# Reading the Interface Between a Minibinder and a Polyketide Cyclase

A tryptophan, the largest of the amino acids, sits in a loop at the site we are going to examine. It belongs to our target, a polyketide cyclase from Bacillota.

The target sequence: MNYWQISDGNGETNLRDVFIDLNVALMGPGELGDYFDHKNEYENMGHGNKIGTFAEKVQIGDIFVLKHMKSKMKTWQILAVGEVVGEYQYEPIFGNVGAYGWDVQHCRRVNWKVPDEEIIVTGGAKPKIQILKDSNAMKGKAMELWDKLLFNYKK

Our binder has 67 residues, arranged as an N-terminal loop and two helices.

The starting sequence: MNFAEVSDEEWQAMLDFGNEVYELIKDFDPEEREKIMMAVFKLMGLFMIVVALARERRRRRRRRRRR

Every structure and binding effect here is a model's prediction, so experiments might tell a different story. Each candidate makes two swaps in the template, our best design so far, and we keep them only if they are predicted to improve binding.

## The hydrophobic patch and the N-terminal loop

We begin with F3Q/F41V, which is predicted to impair binding. Phe41, on the binder's second helix, lies against the target's Leu22, Ile93, Phe94 and Val97, whereas valine reaches only Val97. In the binder's loop, Gln3 loses the backbone hydrogen bond to target Asn23. Valine may be too small for this greasy patch, though either swap could be responsible.

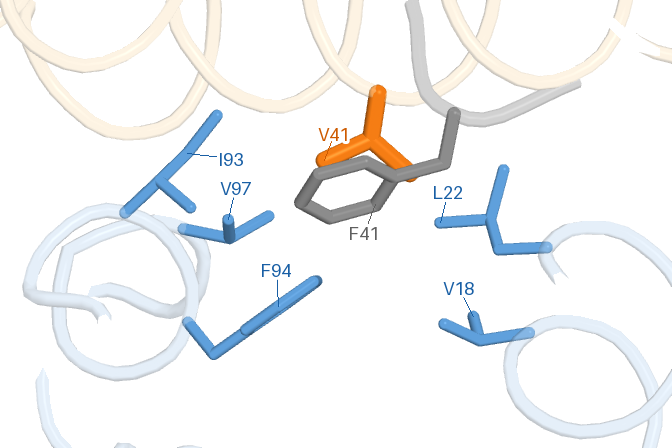
F41V, with the old side chain gray, the new one orange, and target Val18, Leu22, Ile93, Phe94 and Val97 blue. The close-ups each come from a single predicted structure, whose polar contacts are dashed; some don't hold up in repeat predictions, and the text doesn't count them.

With A4V/N19H, predicted binding stays about the same. Binder Ala4 rests on target Asn111, while valine only grazes target Asn23. On the first helix, position 19 just brushes target Ile93 as either asparagine or histidine, so perhaps little is at stake.

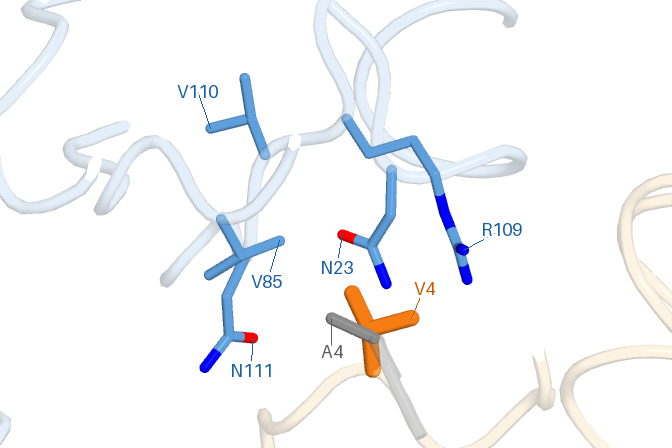
A4V beside target Asn23, Val85, Arg109 and Asn111.

F3S/M38F also leaves predicted binding essentially unchanged. On the second helix, Phe38 keeps methionine's contact with target Val18 and adds Val97 and Trp102. The backbone bond to target Asn23 passes from binder position 3 to Ala4, but binder Glu34 lets go of target Ala99. Gains and losses may cancel.

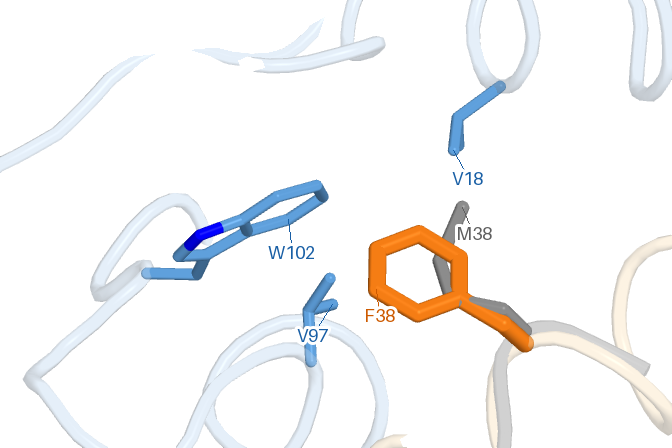
M38F with target Val18, Val97 and Trp102.

Now M1L/W11F, a pair predicted to improve binding. On the first helix, Phe11 still lies against target Val24 and Arg109, despite giving up tryptophan's hydrogen bond to Gln89. Binder Met1 has no steady partner, but Leu1 makes a backbone hydrogen bond to target Lys113, and binder Phe3 gains backbone bonds to target Arg109 and Asn111. The loop seems to settle along the target's strand, although we cannot say which swap brings that about. Both enter the template.

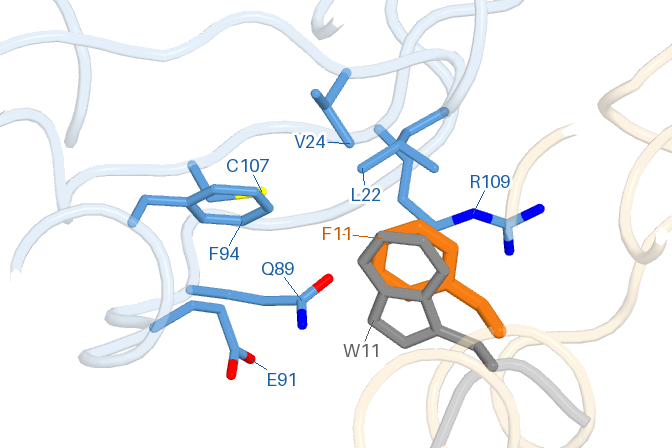
W11F among target Val24, Gln89, Phe94 and Arg109.

## The helical face

G18A/G45A is predicted to improve binding as well. On the second helix, Ala45 rests against target Asp21, which glycine hardly reaches. On the first, Ala18 only skims target Ile93, as glycine does. Binder Tyr22 gains contact with that isoleucine, and at target Leu22, binder Met48 arrives as Met14 leaves. Alanine favors a helix more than glycine does, so steadier helices may contribute alongside the new packing. We carry both swaps forward.

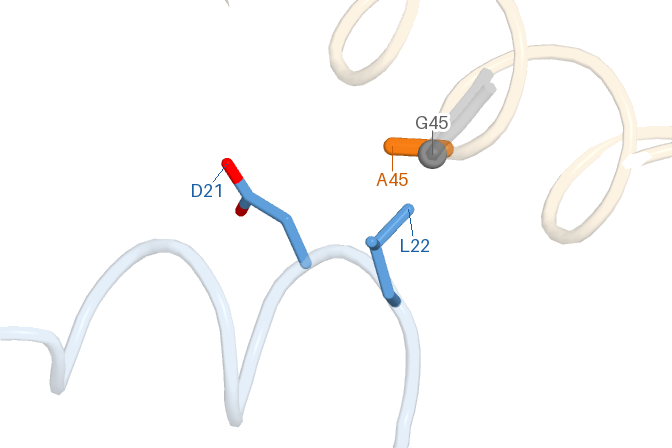
G45A next to target Asp21 and Leu22.

For E34F/R59H, the prediction is severely impaired binding. Glu34, on the second helix, lies along target Gly98 and Ala99 and hydrogen-bonds to the Ala99 backbone. Phenylalanine cannot make that bond and turns to target Val97 and Trp102. The binder's loop also loses its recently gained backbone bonds. Position 59, farther down the helix, has no steady contact either way, which makes E34F the likelier cause.

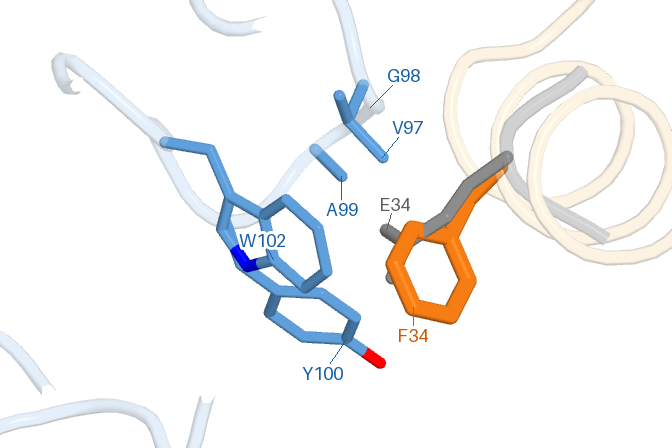
E34F with target Val97, Gly98, Ala99 and Trp102.

D8P/F41Y is expected to impair binding. Proline on the first helix removes the salt bridge from binder Asp8 to target Arg109. In this template, binder Phe41 touches target Val18, Leu22, Phe94, Val97 and Trp102, and tyrosine keeps only Leu22 and Val97. A hydroxyl is costly to bury among such residues, so both swaps plausibly hurt.

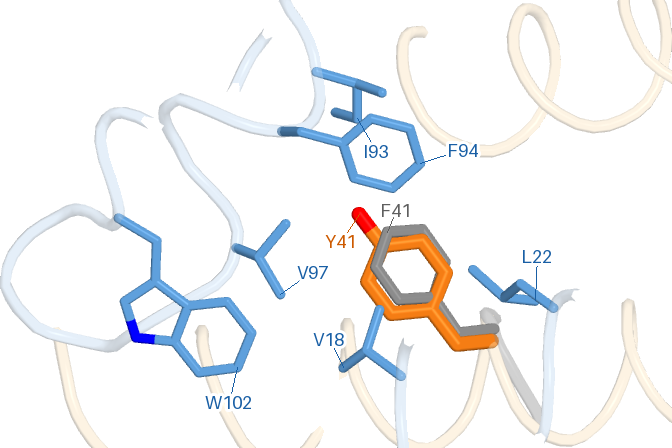
F41Y amid target Val18, Leu22, Phe94, Val97 and Trp102.

Take P30M/F41N, and predicted binding is greatly impaired. Early in the second helix, Pro30 sits on target Ala99, while methionine finds no lasting partner. Binder Asn41 makes only glancing contact with target Leu22 and Trp102. A small polar amide is probably a poor substitute for the ring that spans this patch.

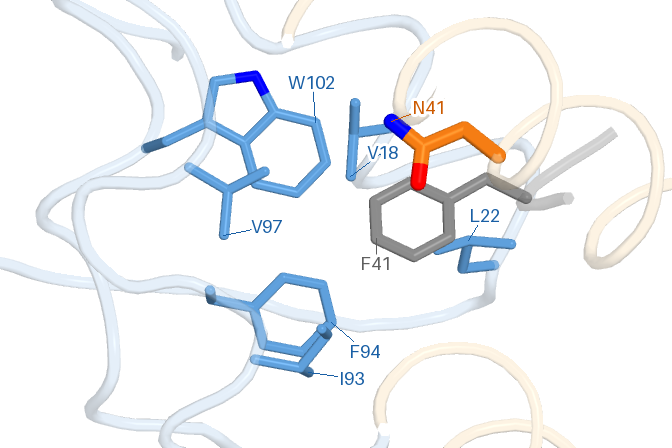
F41N with target Leu22, Phe94, Val97 and Trp102.

The candidate N2L/M38W is predicted to impair binding. In the binder's loop, Asn2 hydrogen-bonds to target Asn111 and leans on Tyr153; leucine loses the bond and most of that packing. Binder Trp38 keeps target Val18 and Trp102 and adds the target's Leu15. That extra reach comes alongside lost backbone bonds to target Lys113 and Arg109, so a loosened loop may explain the result.

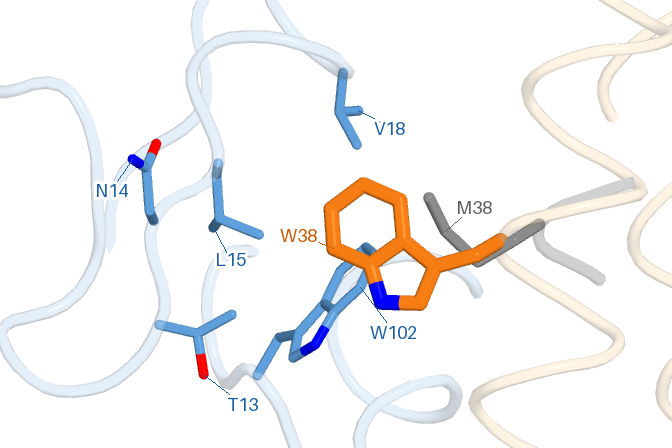
M38W near target Leu15, Val18 and Trp102.

A large impairment of binding is predicted for F41H/M48A. Binder His41 touches target Val18, Leu22 and Tyr100, leaving Phe94, Val97 and Trp102 behind. Two helical turns along, Ala48 lacks methionine's contact with target Leu22. The whole binder shifts, and loop contacts break. Histidine is aromatic, but it may be too small and polar to hold this position.

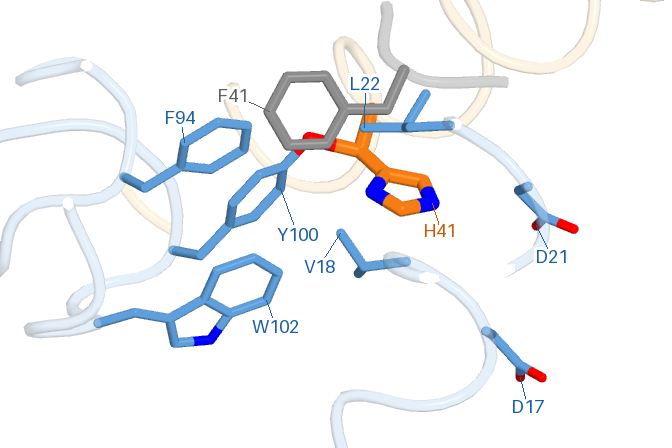
F41H among target Val18, Leu22, Phe94, Tyr100 and Trp102.

## The target's strand and the loop around its Asn96

N2Q/Y22H is predicted to impair binding. Glutamine is just one methylene longer than asparagine, yet binder Gln2 loses both the hydrogen bond to target Asn111 and the contact with Tyr153. On the first helix, His22 retains tyrosine's partners, target Ile93 and Asn96. That suggests length matters at position 2, without clearing the histidine.

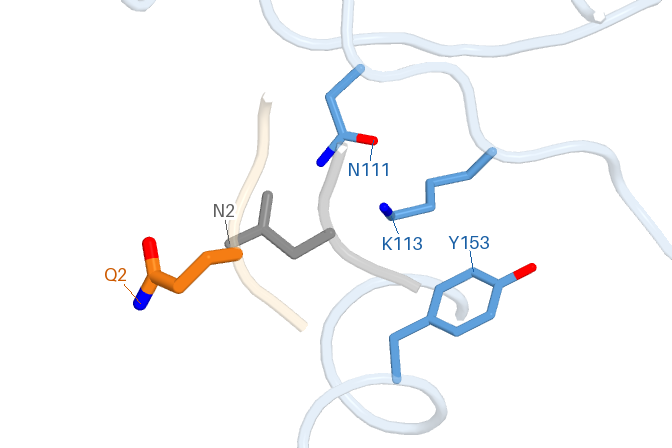
N2Q beside target Asn111, Lys113 and Tyr153.

With Y22H/E34Y, modelled binding is sharply impaired. This time binder His22 holds target Ile93 but loses Asn96. Binder Tyr34 lies against target Val97 and Gly98 without the bond to the Ala99 backbone. As with phenylalanine, a ring seems unable to replace glutamate here, though Y22H may share the cost.

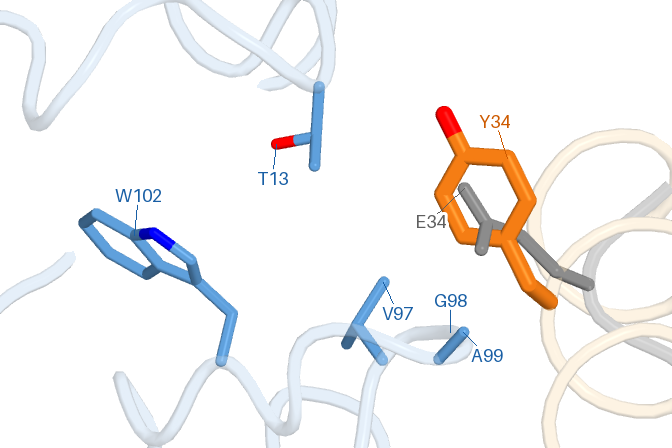
E34Y with target Val97, Gly98 and Ala99.

Next comes M38F/E56I, expected to impair binding. Binder Phe38 touches target Val18 and Trp102, just as methionine does, and position 56, on the same helix, has no steady contact before or after. Binder Phe3 loses its backbone bond to target Arg109, but the contacts at the swapped positions do not explain the outcome.

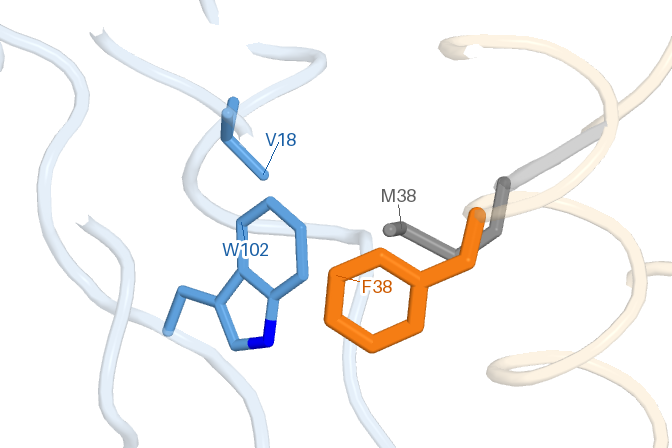
M38F alongside target Val18 and Trp102.

Predicted binding is impaired by F3W/A4Y. Binder Trp3 loses the packing against target Asn23 and the backbone bonds to Arg109 and Asn111, while position 4 trades target Val85 for Tyr153. Binder Leu1 and Asn2 lose their hydrogen bonds too. The added bulk may keep the loop from lying close to the strand.

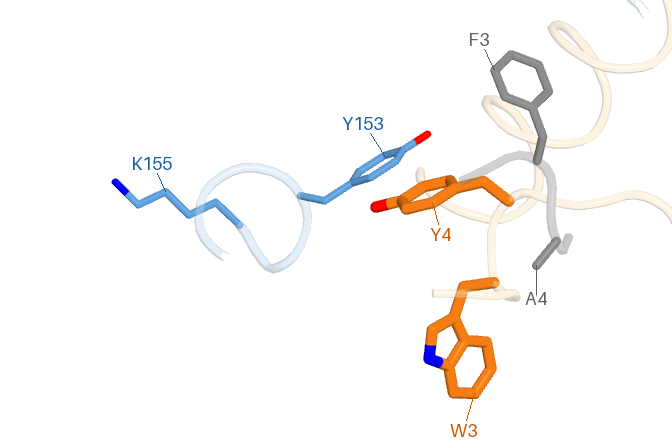
F3W/A4Y with target Tyr153 and Lys155, the old binder laid onto the new pose.

F3Y/Y22Q is predicted to impair binding heavily. Binder Tyr3 touches target Asn23 and Asn111 but forfeits the backbone bonds. Binder Gln22 keeps target Ile93 and Asn96 and even adds a hydrogen bond to the Asn96 backbone. That apparently cannot offset the losses, which include the bonds from binder Leu1 to target Lys113 and from binder Glu31 to target Tyr100.

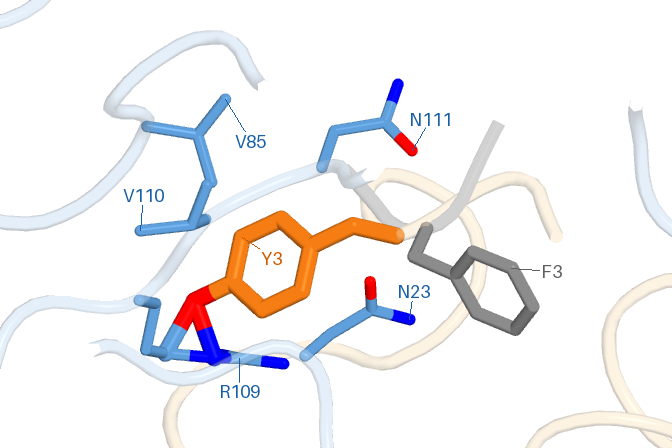
F3Y near target Asn23, Arg109 and Asn111.

## The patch and its rim

For L1F/F41Y, we see strongly impaired binding in the prediction. Binder Phe1 loses the backbone bond to target Lys113, and binder Phe3 loses its bonds to the same strand. Binder Tyr41 keeps target Leu22, Phe94 and Val97 but misses Val18 and Trp102. Weakening loop and patch together may account for the size of the drop.

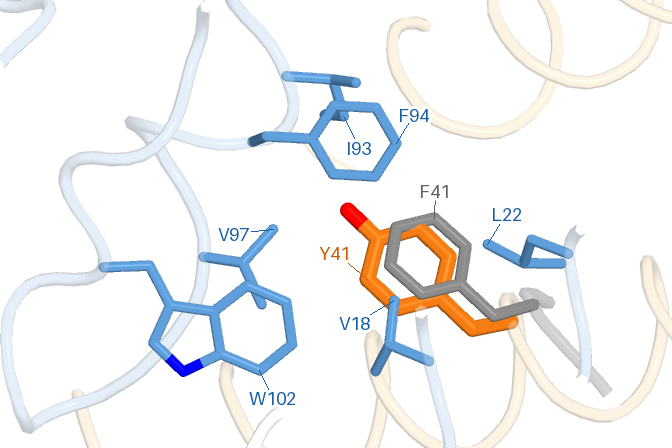
F41Y with target Val18, Leu22, Phe94, Val97 and Trp102.

Y22E/R59V is computed to impair binding. Binder Glu22 still touches target Ile93 and Asn96, and position 59 still has no steady partner. A charge may sit poorly beside isoleucine. The binder's loop also loses bonds to target Lys113 and Arg109, for no evident local reason.

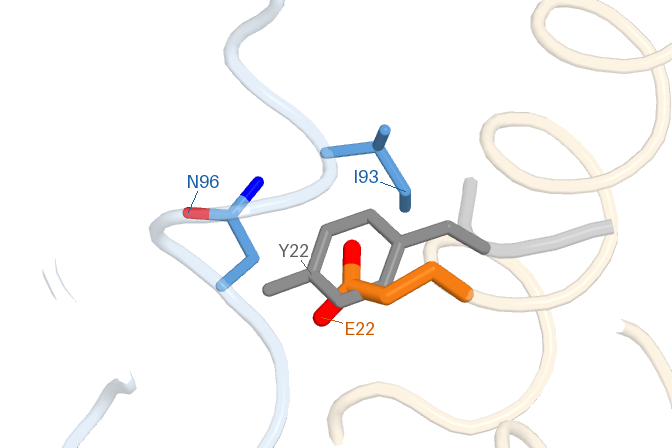
Y22E beside target Ile93 and Asn96.

A4P/F41Y brings a large predicted impairment of binding. Binder Pro4 leaves target Val85, and the loop loses bonds to target Lys113 and Arg109, perhaps because proline restricts the backbone. Binder Tyr41 now hydrogen-bonds to the backbone of target Ile93, yet again misses Val18 and Trp102. Even with a polar partner, tyrosine seems to fit less fully than phenylalanine.

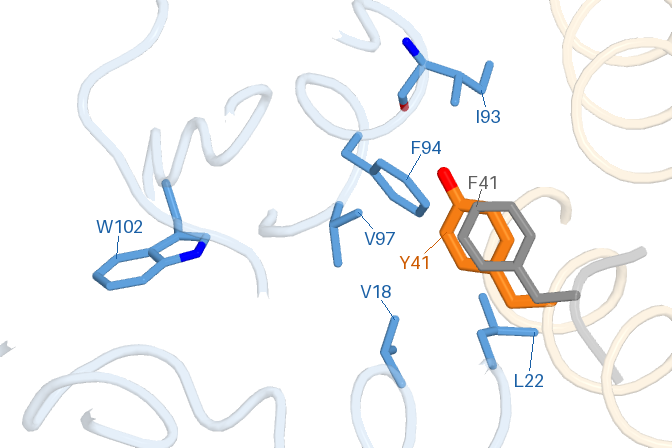
F41Y among target Val18, Ile93, Phe94 and Trp102.

## The whole interface

The best design overall is the template carrying M1L/W11F/G18A/G45A. Together these swaps are predicted to improve binding greatly over the start, and the interface is modelled with confidence.

Its sequence: LNFAEVSDEEFQAMLDFANEVYELIKDFDPEEREKIMMAVFKLMALFMIVVALARERRRRRRRRRRR

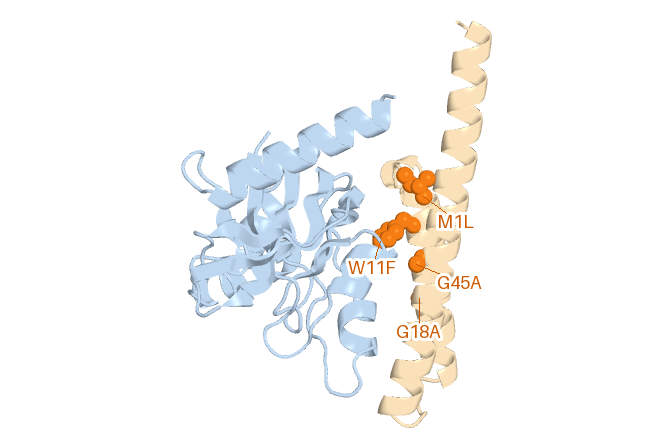
The final complex, with the target pale blue, the binder pale orange and the side chains of M1L/W11F/G18A/G45A as orange spheres.

So what does this target want? Since the swaps come in pairs, our answers for single positions are inferences. At the center, the predictions favor phenylalanine at binder position 41, spanning target Val18, Leu22, Phe94, Val97 and Trp102, with binder methionines 37, 38, 44 and 48 around it. They favor alanine over glycine at binder positions 18 and 45 taken together, and Leu1 combined with Phe11.

Around that center, they favor a binder loop lying close along the target's strand, with a short amide at position 2, phenylalanine at 3 and a small residue at 4. They also favor keeping binder Asp8 for its salt bridge to target Arg109, binder Tyr22 against target Ile93 and Asn96, and binder Glu34 for its bond to the target's Ala99 backbone.

On the binder, the predictions argue against smaller or more polar side chains at 41, aromatic rings at 34, and bulkier rings or proline in the N-terminal loop. A new contact, in these models, seldom pays for disturbing the central ring or the hydrogen bonds that flank it.